Mutations in a nanobody against NAD(P)H dehydrogenase (quinone)

The target was NAD(P)H dehydrogenase (quinone) from Caminicella sporogenes: MKIAIIYHSETGNTQKVANLIAKGVEKIEGVEAKCMSIDNVDKEFIEDAKAVFFGTPTYAGSYSWQMKKWLDTCKLKLAGKVGCVFATENYLGGGADNAELALLSELLVKGMFVYSVGSSEGKPYTHFGAVCIKDGDEDQKKRVEIFAERVAKNVKKLFNE

The starting nanobody, numbered sequentially along its chain, was: QVQLQESGGGLVQAGSSLRLACAATGSIYRIDEMGWYRQAPGKQRGMVAIIESSGSTEYADSVKGRFTISRDNAKNTVYLQMNSLKPEDTATYYCHAMLSTDPKKPDQTRLYWGQGTQVTVSS

Backbone model:
């Protein structure tokens, strides 16, 4: 089962969180992850993927205009896939939750089944998706891996993989 | 294409030391990180130690002060020096690497795993 991880990163923080997503999903047997920036996507891998994670820095309280441009100009068929988000921020309360909600709303319009696990599998809760302050402290990094693992488990079940 | 080859596992007494090595070979453009995960029977695979291309390291709390990760960039090889081994360190140790294989697409990266090497620590 393929899971794509697509990110925008200027400072490398969001890229490092994408790597943690890859580690989390590959804890589930038969899951193959690929990380890619919005600048160089693997179209064939994305089209074959059952789930796609979208990662963004928080700029001015929302997701980046570069991720917005990529999604607005994307010709790939995302509809019917599971859509998941993660975000980085520079400060506690830096707007990453709002960035995630805004990003999730665009995934809904593209016809994706959005999923965050939320509180459904106990602590740690993942609400709208994973958040790190910069590249994340130890607890934030563990939460990212758990979030990704739980998503991959439930996506595998959903598609009978 | 890309292969990770672990070596250095074995059976030792508690308090002993072992040194694991993992060499990455094949069509490799850039290694973003390498490291070690371990899995004991009936448990999930857990992080042990990671070294990033920057030289930054991270360790699981259970191994801090006992294990040291290091890297030889010329050989694409990572080492795990395991000192003061305990029975609870008994596991299969898996090498991993996050890397790209295409110089034209350096930001397309995948996670690769070794086959694992057994470490058994007897009391």
């Amino acid at each position: 089962m393929k899971i794509a991880i697509i990110y925008h990163s200027e400072t490398g923080n969001t890229q490092k969180v994408a790597n943690l997503i890859a580690k989390g999903v590959e804890k589930i047997e038969g899951v193959e992850a690929k990380c890619m920036s919005i600048d160089n996507v693997d179209k064939e891998f994305i089209e074959d993927a059952k789930a796609v994670f979208f990662g963004t820095p928080t700029y001015a309280g929302s997701y980046s205009w570069q991720m917005k441009k990529w999604l607005d100009t994307c010709k790939l068929k995302l509809a019917g896939k599971v859509g998941c988000v993660f975000a980085t921020e520079n400060y506690l309360g830096g707007g990453a939750d709002n960035a995630e909600l805004a990003l999730l709303s665009e995934l809904l319009v593209k016809g994706m089944f959005v999923y965050s696990v939320g509180s459904s599998e106990g602590k740690p809760y993942t609400h709208f998706g994973a958040v790190c302050i910069k590249d994340g402290d130890e607890d934030q990094k563990k939460r990212v891996e758990i979030f990704a693992e739980r998503v991959a488990k439930n996506v595998k079940k959903l598609f009978n993989e | 294409q890309v292969q990770l080859q672990e070596s250095g596992g074995g059976l030792v007494q508690a308090g002993s030391s072992l040194r694991l090595a993992c060499a990455a070979t094949g069509s490799i453009y850039r290694i973003d990180e390498m490291g070690w995960y371990r899995q004991a029977p009936g448990k999930q695979r857990g992080m042990v130690a990671i070294i990033e291309s920057s030289g930054s390291t991270e360790y699981a709390d259970s191994v801090k002060g006992r294990f040291t990760i290091s890297r030889d960039n010329a050989k694409n090889t990572v080492y795990l020096q395991m000192n003061s081994l305990k029975p609870e360190d008994t596991a299969t140790y898996y090498c991993h690497a996050m890397l790209s294989t295409d110089p034209k697409k350096p930001d397309q990266t995948r996670l690769y795993w070794g086959q694992g090497t057994q470490v058994t620590v007897s009391s």

All structures, and every gain, loss or lack of change in binding, were computed rather than measured.

The first candidate, Glu58Lys with Gln108Lys, was a far poorer predicted binder than the starting design, our initial reference. Glu58 in CDR2 had formed a salt bridge with target Lys141, while Gln108 in CDR3 had hydrogen-bonded to target Lys34 and the backbone of Asn40 and Val41. Charge repulsion or lost hydrogen bonds could be responsible, but no reliable pose emerged.

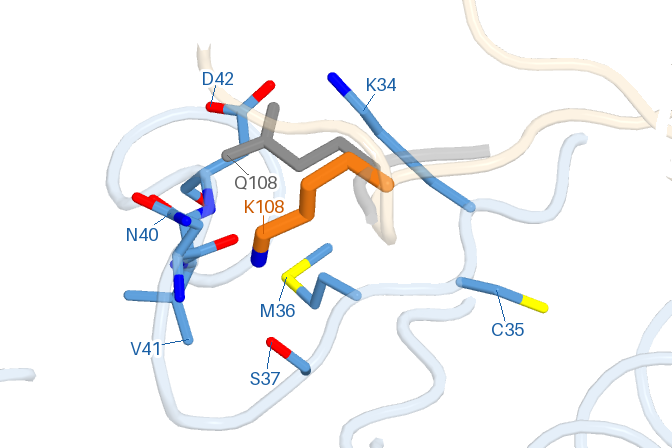
Gln108Lys overlaid on the reference pose, with the old side chain gray, the new one orange, and target residues including Lys34, Asn40 and Asp42 blue. These views use one predicted model apiece and draw its polar contacts as dashes; the discussion ignores those that don't recur across predictions.

Met98Phe, in CDR3, was predicted to be severely damaging. The methionine had rested against Asn19 on a target helix. The mutant could not be placed with confidence, perhaps because a rigid ring fits poorly where a flexible chain lay.

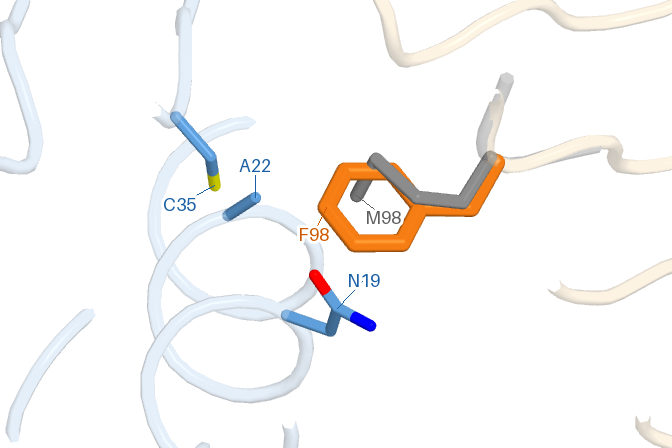
Met98Phe overlaid on the reference pose, beside target Asn19, Ala22 and Cys35.

Glu58Asp with Asp107Gly gave a better predicted binder, which became the reference. The shorter Asp58 kept the salt bridge to target Lys141. In CDR3, Gly107 gave up side-chain hydrogen bonds to target Ser37 and Asn40 but kept the backbone bond to Ser37, and it removed a negative charge near target Asp39. That relief may have helped, although neither mutation was tested alone. Elsewhere, binder Glu33 gained a hydrogen bond to target Asn19, and binder Trp113 lost its bond to target Glu26.

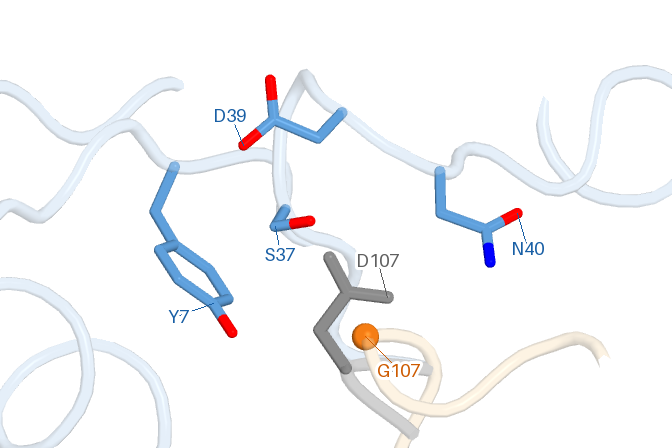
Asp107Gly beside target Ser37, Asp39 and Asn40.

Met98Phe was then tried on this new reference, and its predicted effect was strongly negative. Here the methionine had touched target Cys35 as well as Asn19, and replacing it again left no trustworthy pose.

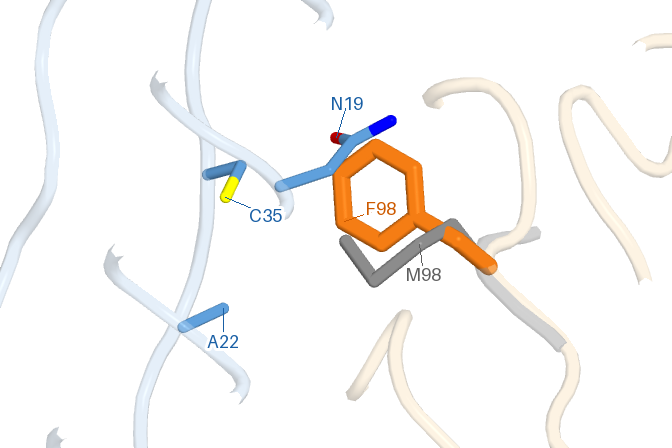
Met98Phe superimposed on the reference pose, with target Asn19, Ala22 and Cys35.

Leu111Tyr was predicted to be very harmful. This CDR3 leucine had lain against Lys23 and Glu26 on the target helix. A larger, more polar ring may not suit that spot, though the complex was too uncertain to show why.

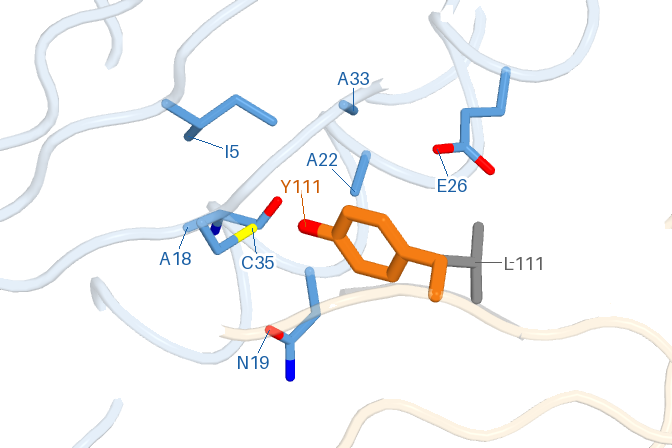
Leu111Tyr overlaid on the reference pose, near target Asn19, Ala22 and Glu26.

Combining Glu52Thr with Arg110Asn produced a much poorer predicted binder. Glu52 in CDR2 had formed a salt bridge with target Lys16, and Arg110 in CDR3 with target Glu32. Thr52 made no lasting contact, Asn110 hydrogen-bonded to target Asn19 instead, and the nanobody shifted. The short, neutral replacements probably could not reach the old partners, but their effects cannot be separated.

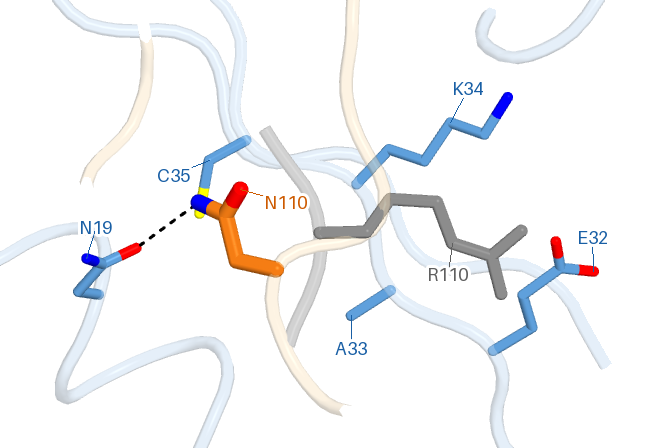
Arg110Asn with target Asn19, Glu32 and Lys34.

For Gly107Ile, the predicted effect was large and negative. Isoleucine pressed against target Ser37, Asp39 and Asn40, but the backbone hydrogen bond to Ser37 disappeared. This suggests that the branched side chain held the backbones apart, and that extra packing was no substitute.

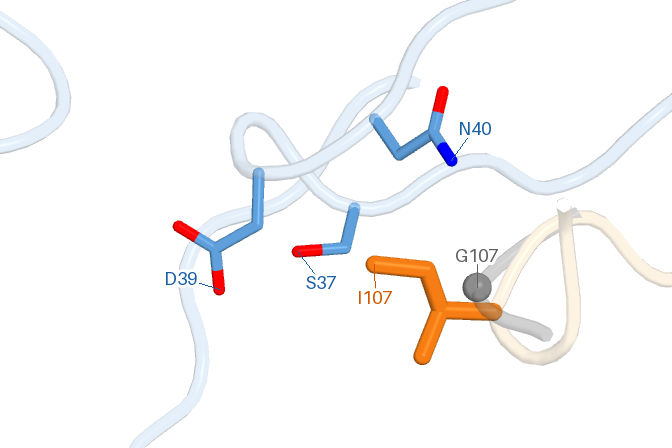
Gly107Ile beside target Ser37, Asp39 and Asn40.

Gly107Tyr together with Gln108Leu was predicted to be highly damaging. Tyr107 preserved the backbone bond to target Ser37 and also contacted Asn40. Leu108 lay against target Met36 and Asp42, but its hydrocarbon side chain could not reproduce glutamine's hydrogen bonds to Lys34, Asn40 and Val41. Their loss is a plausible cause, although the tyrosine may have contributed.

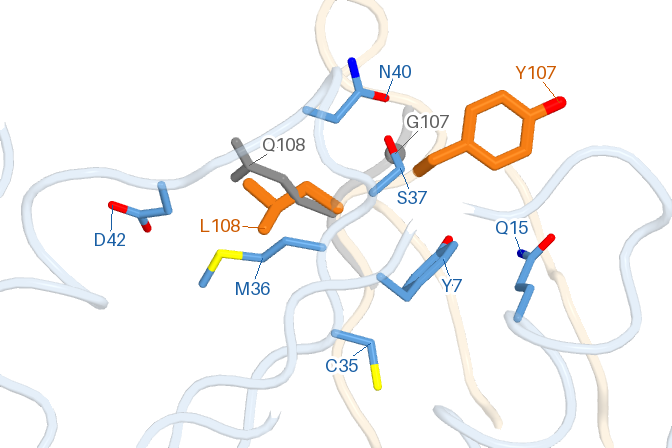
Gly107Tyr and Gln108Leu among target Met36, Ser37, Asn40 and Asp42.

The candidate carrying Glu33Ser and Arg110Tyr was a far poorer predicted binder. Glu33 in CDR1 had hydrogen-bonded to target Asn19 and paired with Lys23, while binder Arg110 had paired with target Glu32. No dependable pose remained, possibly because the charges behind those salt bridges were gone.

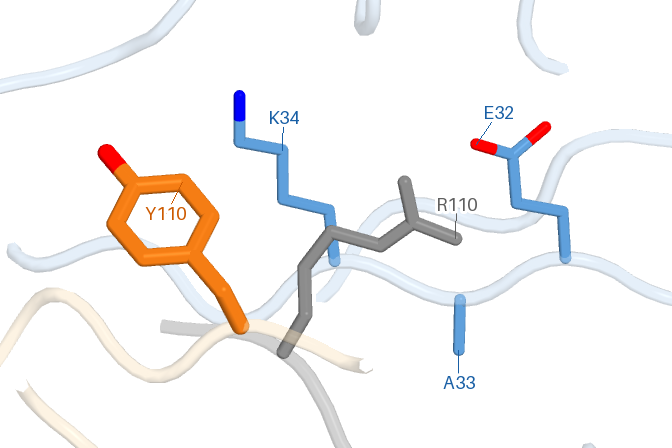
Arg110Tyr beside target Glu32, Ala33 and Lys34.

Lys105Gln, in CDR3, was predicted to be advantageous and was carried into the reference. Lysine had only grazed target Asn40, whereas glutamine hydrogen-bonded to it, and the backbone of binder Lys104 let go of the same residue. A neutral amide, able to both donate and accept hydrogen bonds, seems a good partner for this asparagine.

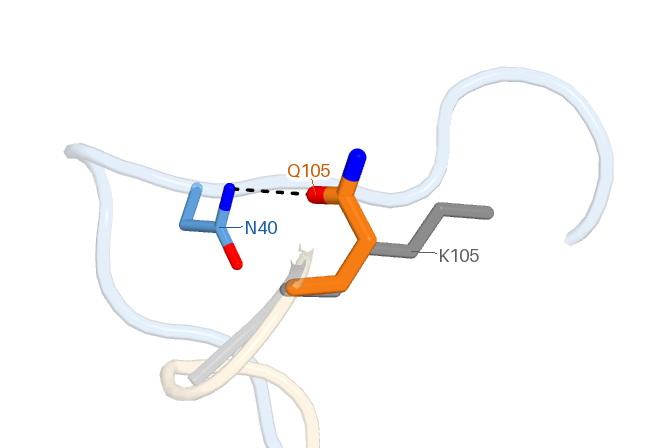
Lys105Gln beside target Asn40.

His96Glu paired with Gln108Tyr had a strongly negative predicted effect. His96 in CDR3 had leaned on target Lys23 and hydrogen-bonded to it. Glutamate might look attractive beside a lysine, but this candidate also traded the well-connected amide of binder Gln108 for a bulky ring. With no reliable complex, neither mutation can be singled out.

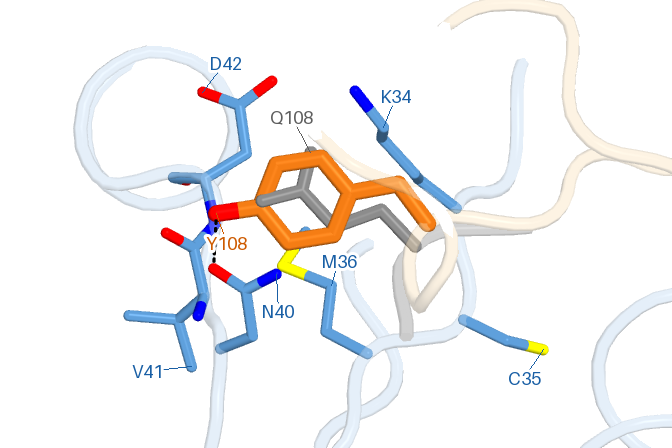
Gln108Tyr among target Lys34, Asn40, Val41 and Asp42.

Met98Tyr was predicted to be very harmful. Methionine had fitted against target Asn19 and Cys35, and tyrosine, like phenylalanine, gave no convincing pose. The aromatic ring they share was the likely difficulty.

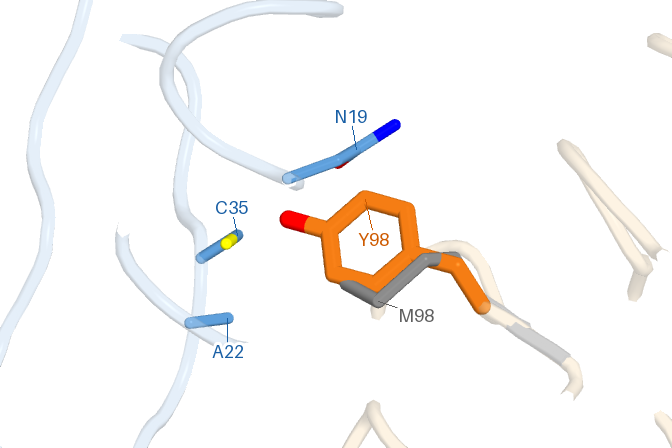
Met98Tyr overlaid on the reference pose, beside target Asn19, Ala22 and Cys35.

Glu52Tyr was predicted to be helpful, and this candidate became the reference. By this stage Glu52 touched target Lys16 without its earlier salt bridge, and tyrosine lay against the same residue. A ring may offer more surface to lysine's hydrocarbon stem, but the contacts alone do not explain the gain.

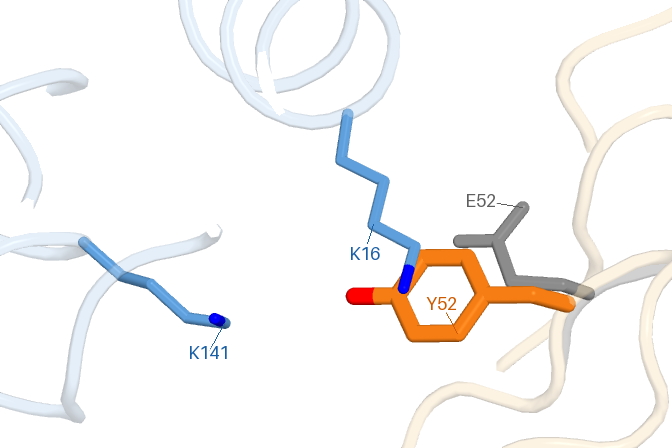
Glu52Tyr with target Lys16 and Lys141.

Thr109Lys, in CDR3, was predicted to be tolerated, with no clear gain, so the reference kept threonine. The backbone hydrogen bond to target Cys35 survived, and lysine added packing against target Tyr7 and Cys35 and a hydrogen bond to Tyr7. The backbone pairing apparently mattered more here than the side chain.

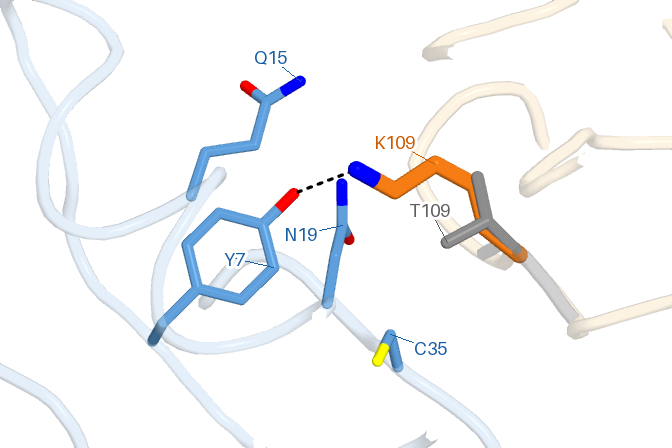
Thr109Lys near target Tyr7, Gln15, Asn19 and Cys35.

Glu33Asp with Asp58Gly made a poorer predicted binder. Asp33 kept the salt bridge to target Lys23 and the hydrogen bond to Asn19, though it no longer packed against Asn19. Gly58 lost the salt bridge to target Lys141 and found no stable replacement, and binder His96 lost its hydrogen bond to target Lys23. Any of these losses could have contributed.

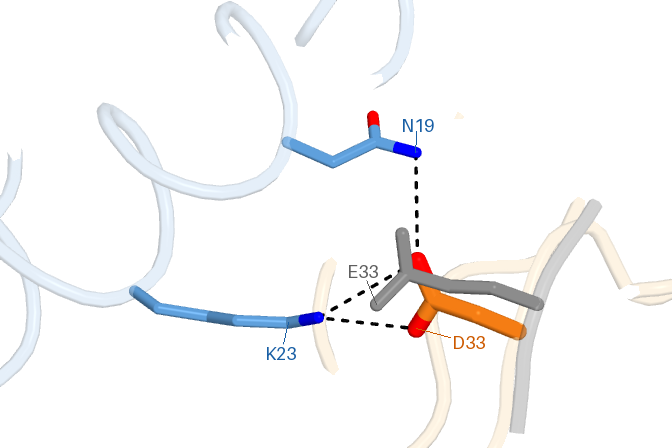
Glu33Asp beside target Asn19 and Lys23.

Arg110Pro was predicted to be severely damaging. Arginine had formed a salt bridge with Glu32 on a target strand, and the mutant had no credible placement. Proline removes the charge and constrains the backbone, which might also disturb the neighbouring bond between binder Thr109 and target Cys35.

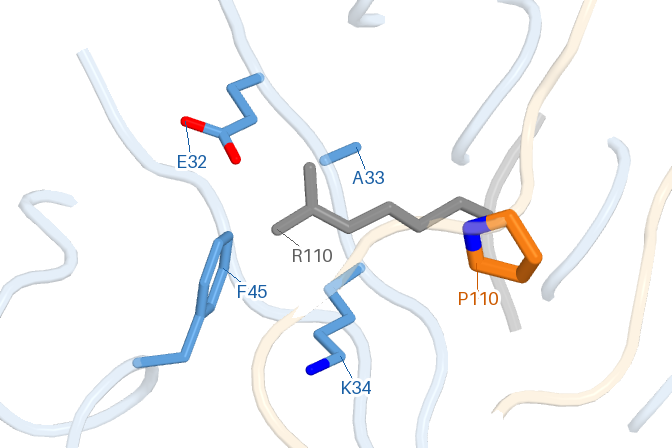
Arg110Pro overlaid on the reference pose, near target Glu32, Lys34 and Phe45.

Arg110Lys was predicted to be harmless, performing about as well as the reference, which stayed unchanged. Lysine preserved both the packing and the salt bridge with target Glu32, suggesting that either long, positive side chain can serve.

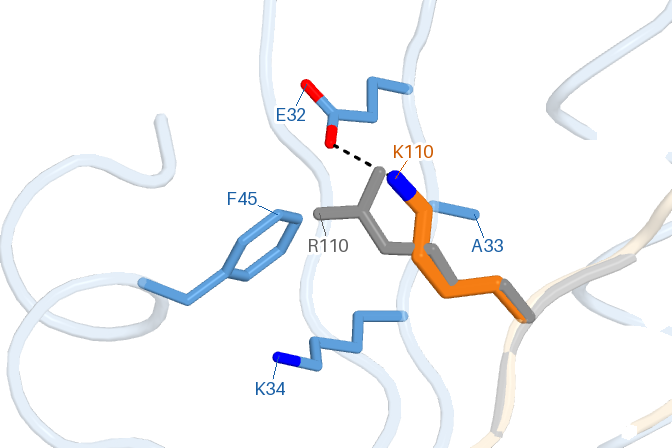
Arg110Lys near target Glu32, Lys34 and Phe45.

With Asp58His and Gly107Leu, the predicted effect was strongly negative. His58 touched target Glu138 and Lys141 but lacked aspartate's salt bridge. Leu107 rested on target Ser37 without glycine's backbone bonds to Ser37 and Asn40, and binder Gln105 also lost its bond to Asn40. This resembled the result with isoleucine at 107, although both mutations may have played a part.

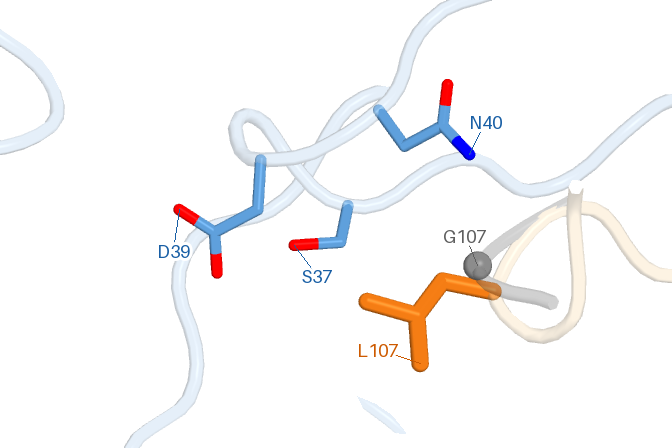
Gly107Leu beside target Ser37, Asp39 and Asn40.

The best design, a far better predicted binder than the start, carried Glu52Tyr, Glu58Asp, Lys105Gln and Asp107Gly: QVQLQESGGGLVQAGSSLRLACAATGSIYRIDEMGWYRQAPGKQRGMVAIIYSSGSTDYADSVKGRFTISRDNAKNTVYLQMNSLKPEDTATYYCHAMLSTDPKQPGQTRLYWGQGTQVTVSS

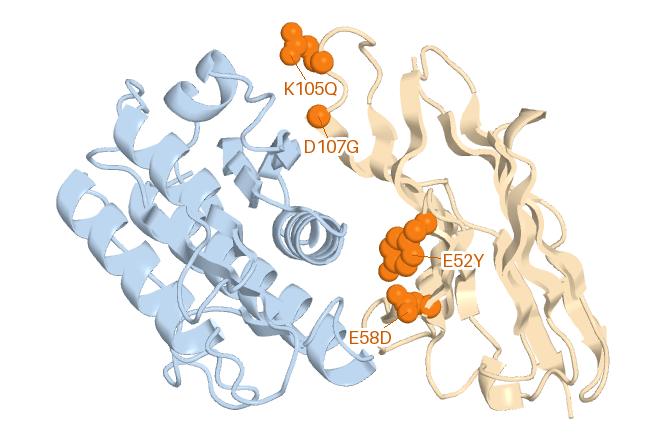
The final complex, with the target pale blue, the binder pale orange, and the side chains that differ from the start as orange spheres.

So what did this target want from a binder? The predictions favored a CDR3 running backbone to backbone along the target strand, with binder positions 107 and 109 bonded to target Ser37 and Cys35. Glycine suited 107, while 109 accepted threonine or lysine. Around that pairing, they favored glutamines at 105 and 108 for hydrogen bonds to the target's Asn40 region, and arginine or lysine at 110 for target Glu32.

Against the target helices, the favored design kept flexible Met98 and aliphatic Leu111, placed an acid at 33 and histidine at 96 by target Lys23, set tyrosine at 52 against target Lys16, and offered an acid at 58 to target Lys141.

The predictions argued against aromatic rings at binder position 98, tyrosine at 111, proline at 110 and isoleucine at 107. Less directly, because the evidence came from paired mutations, they also discouraged leucine at 107, replacing Gln108, and removing the charges at 33, 58 and 110.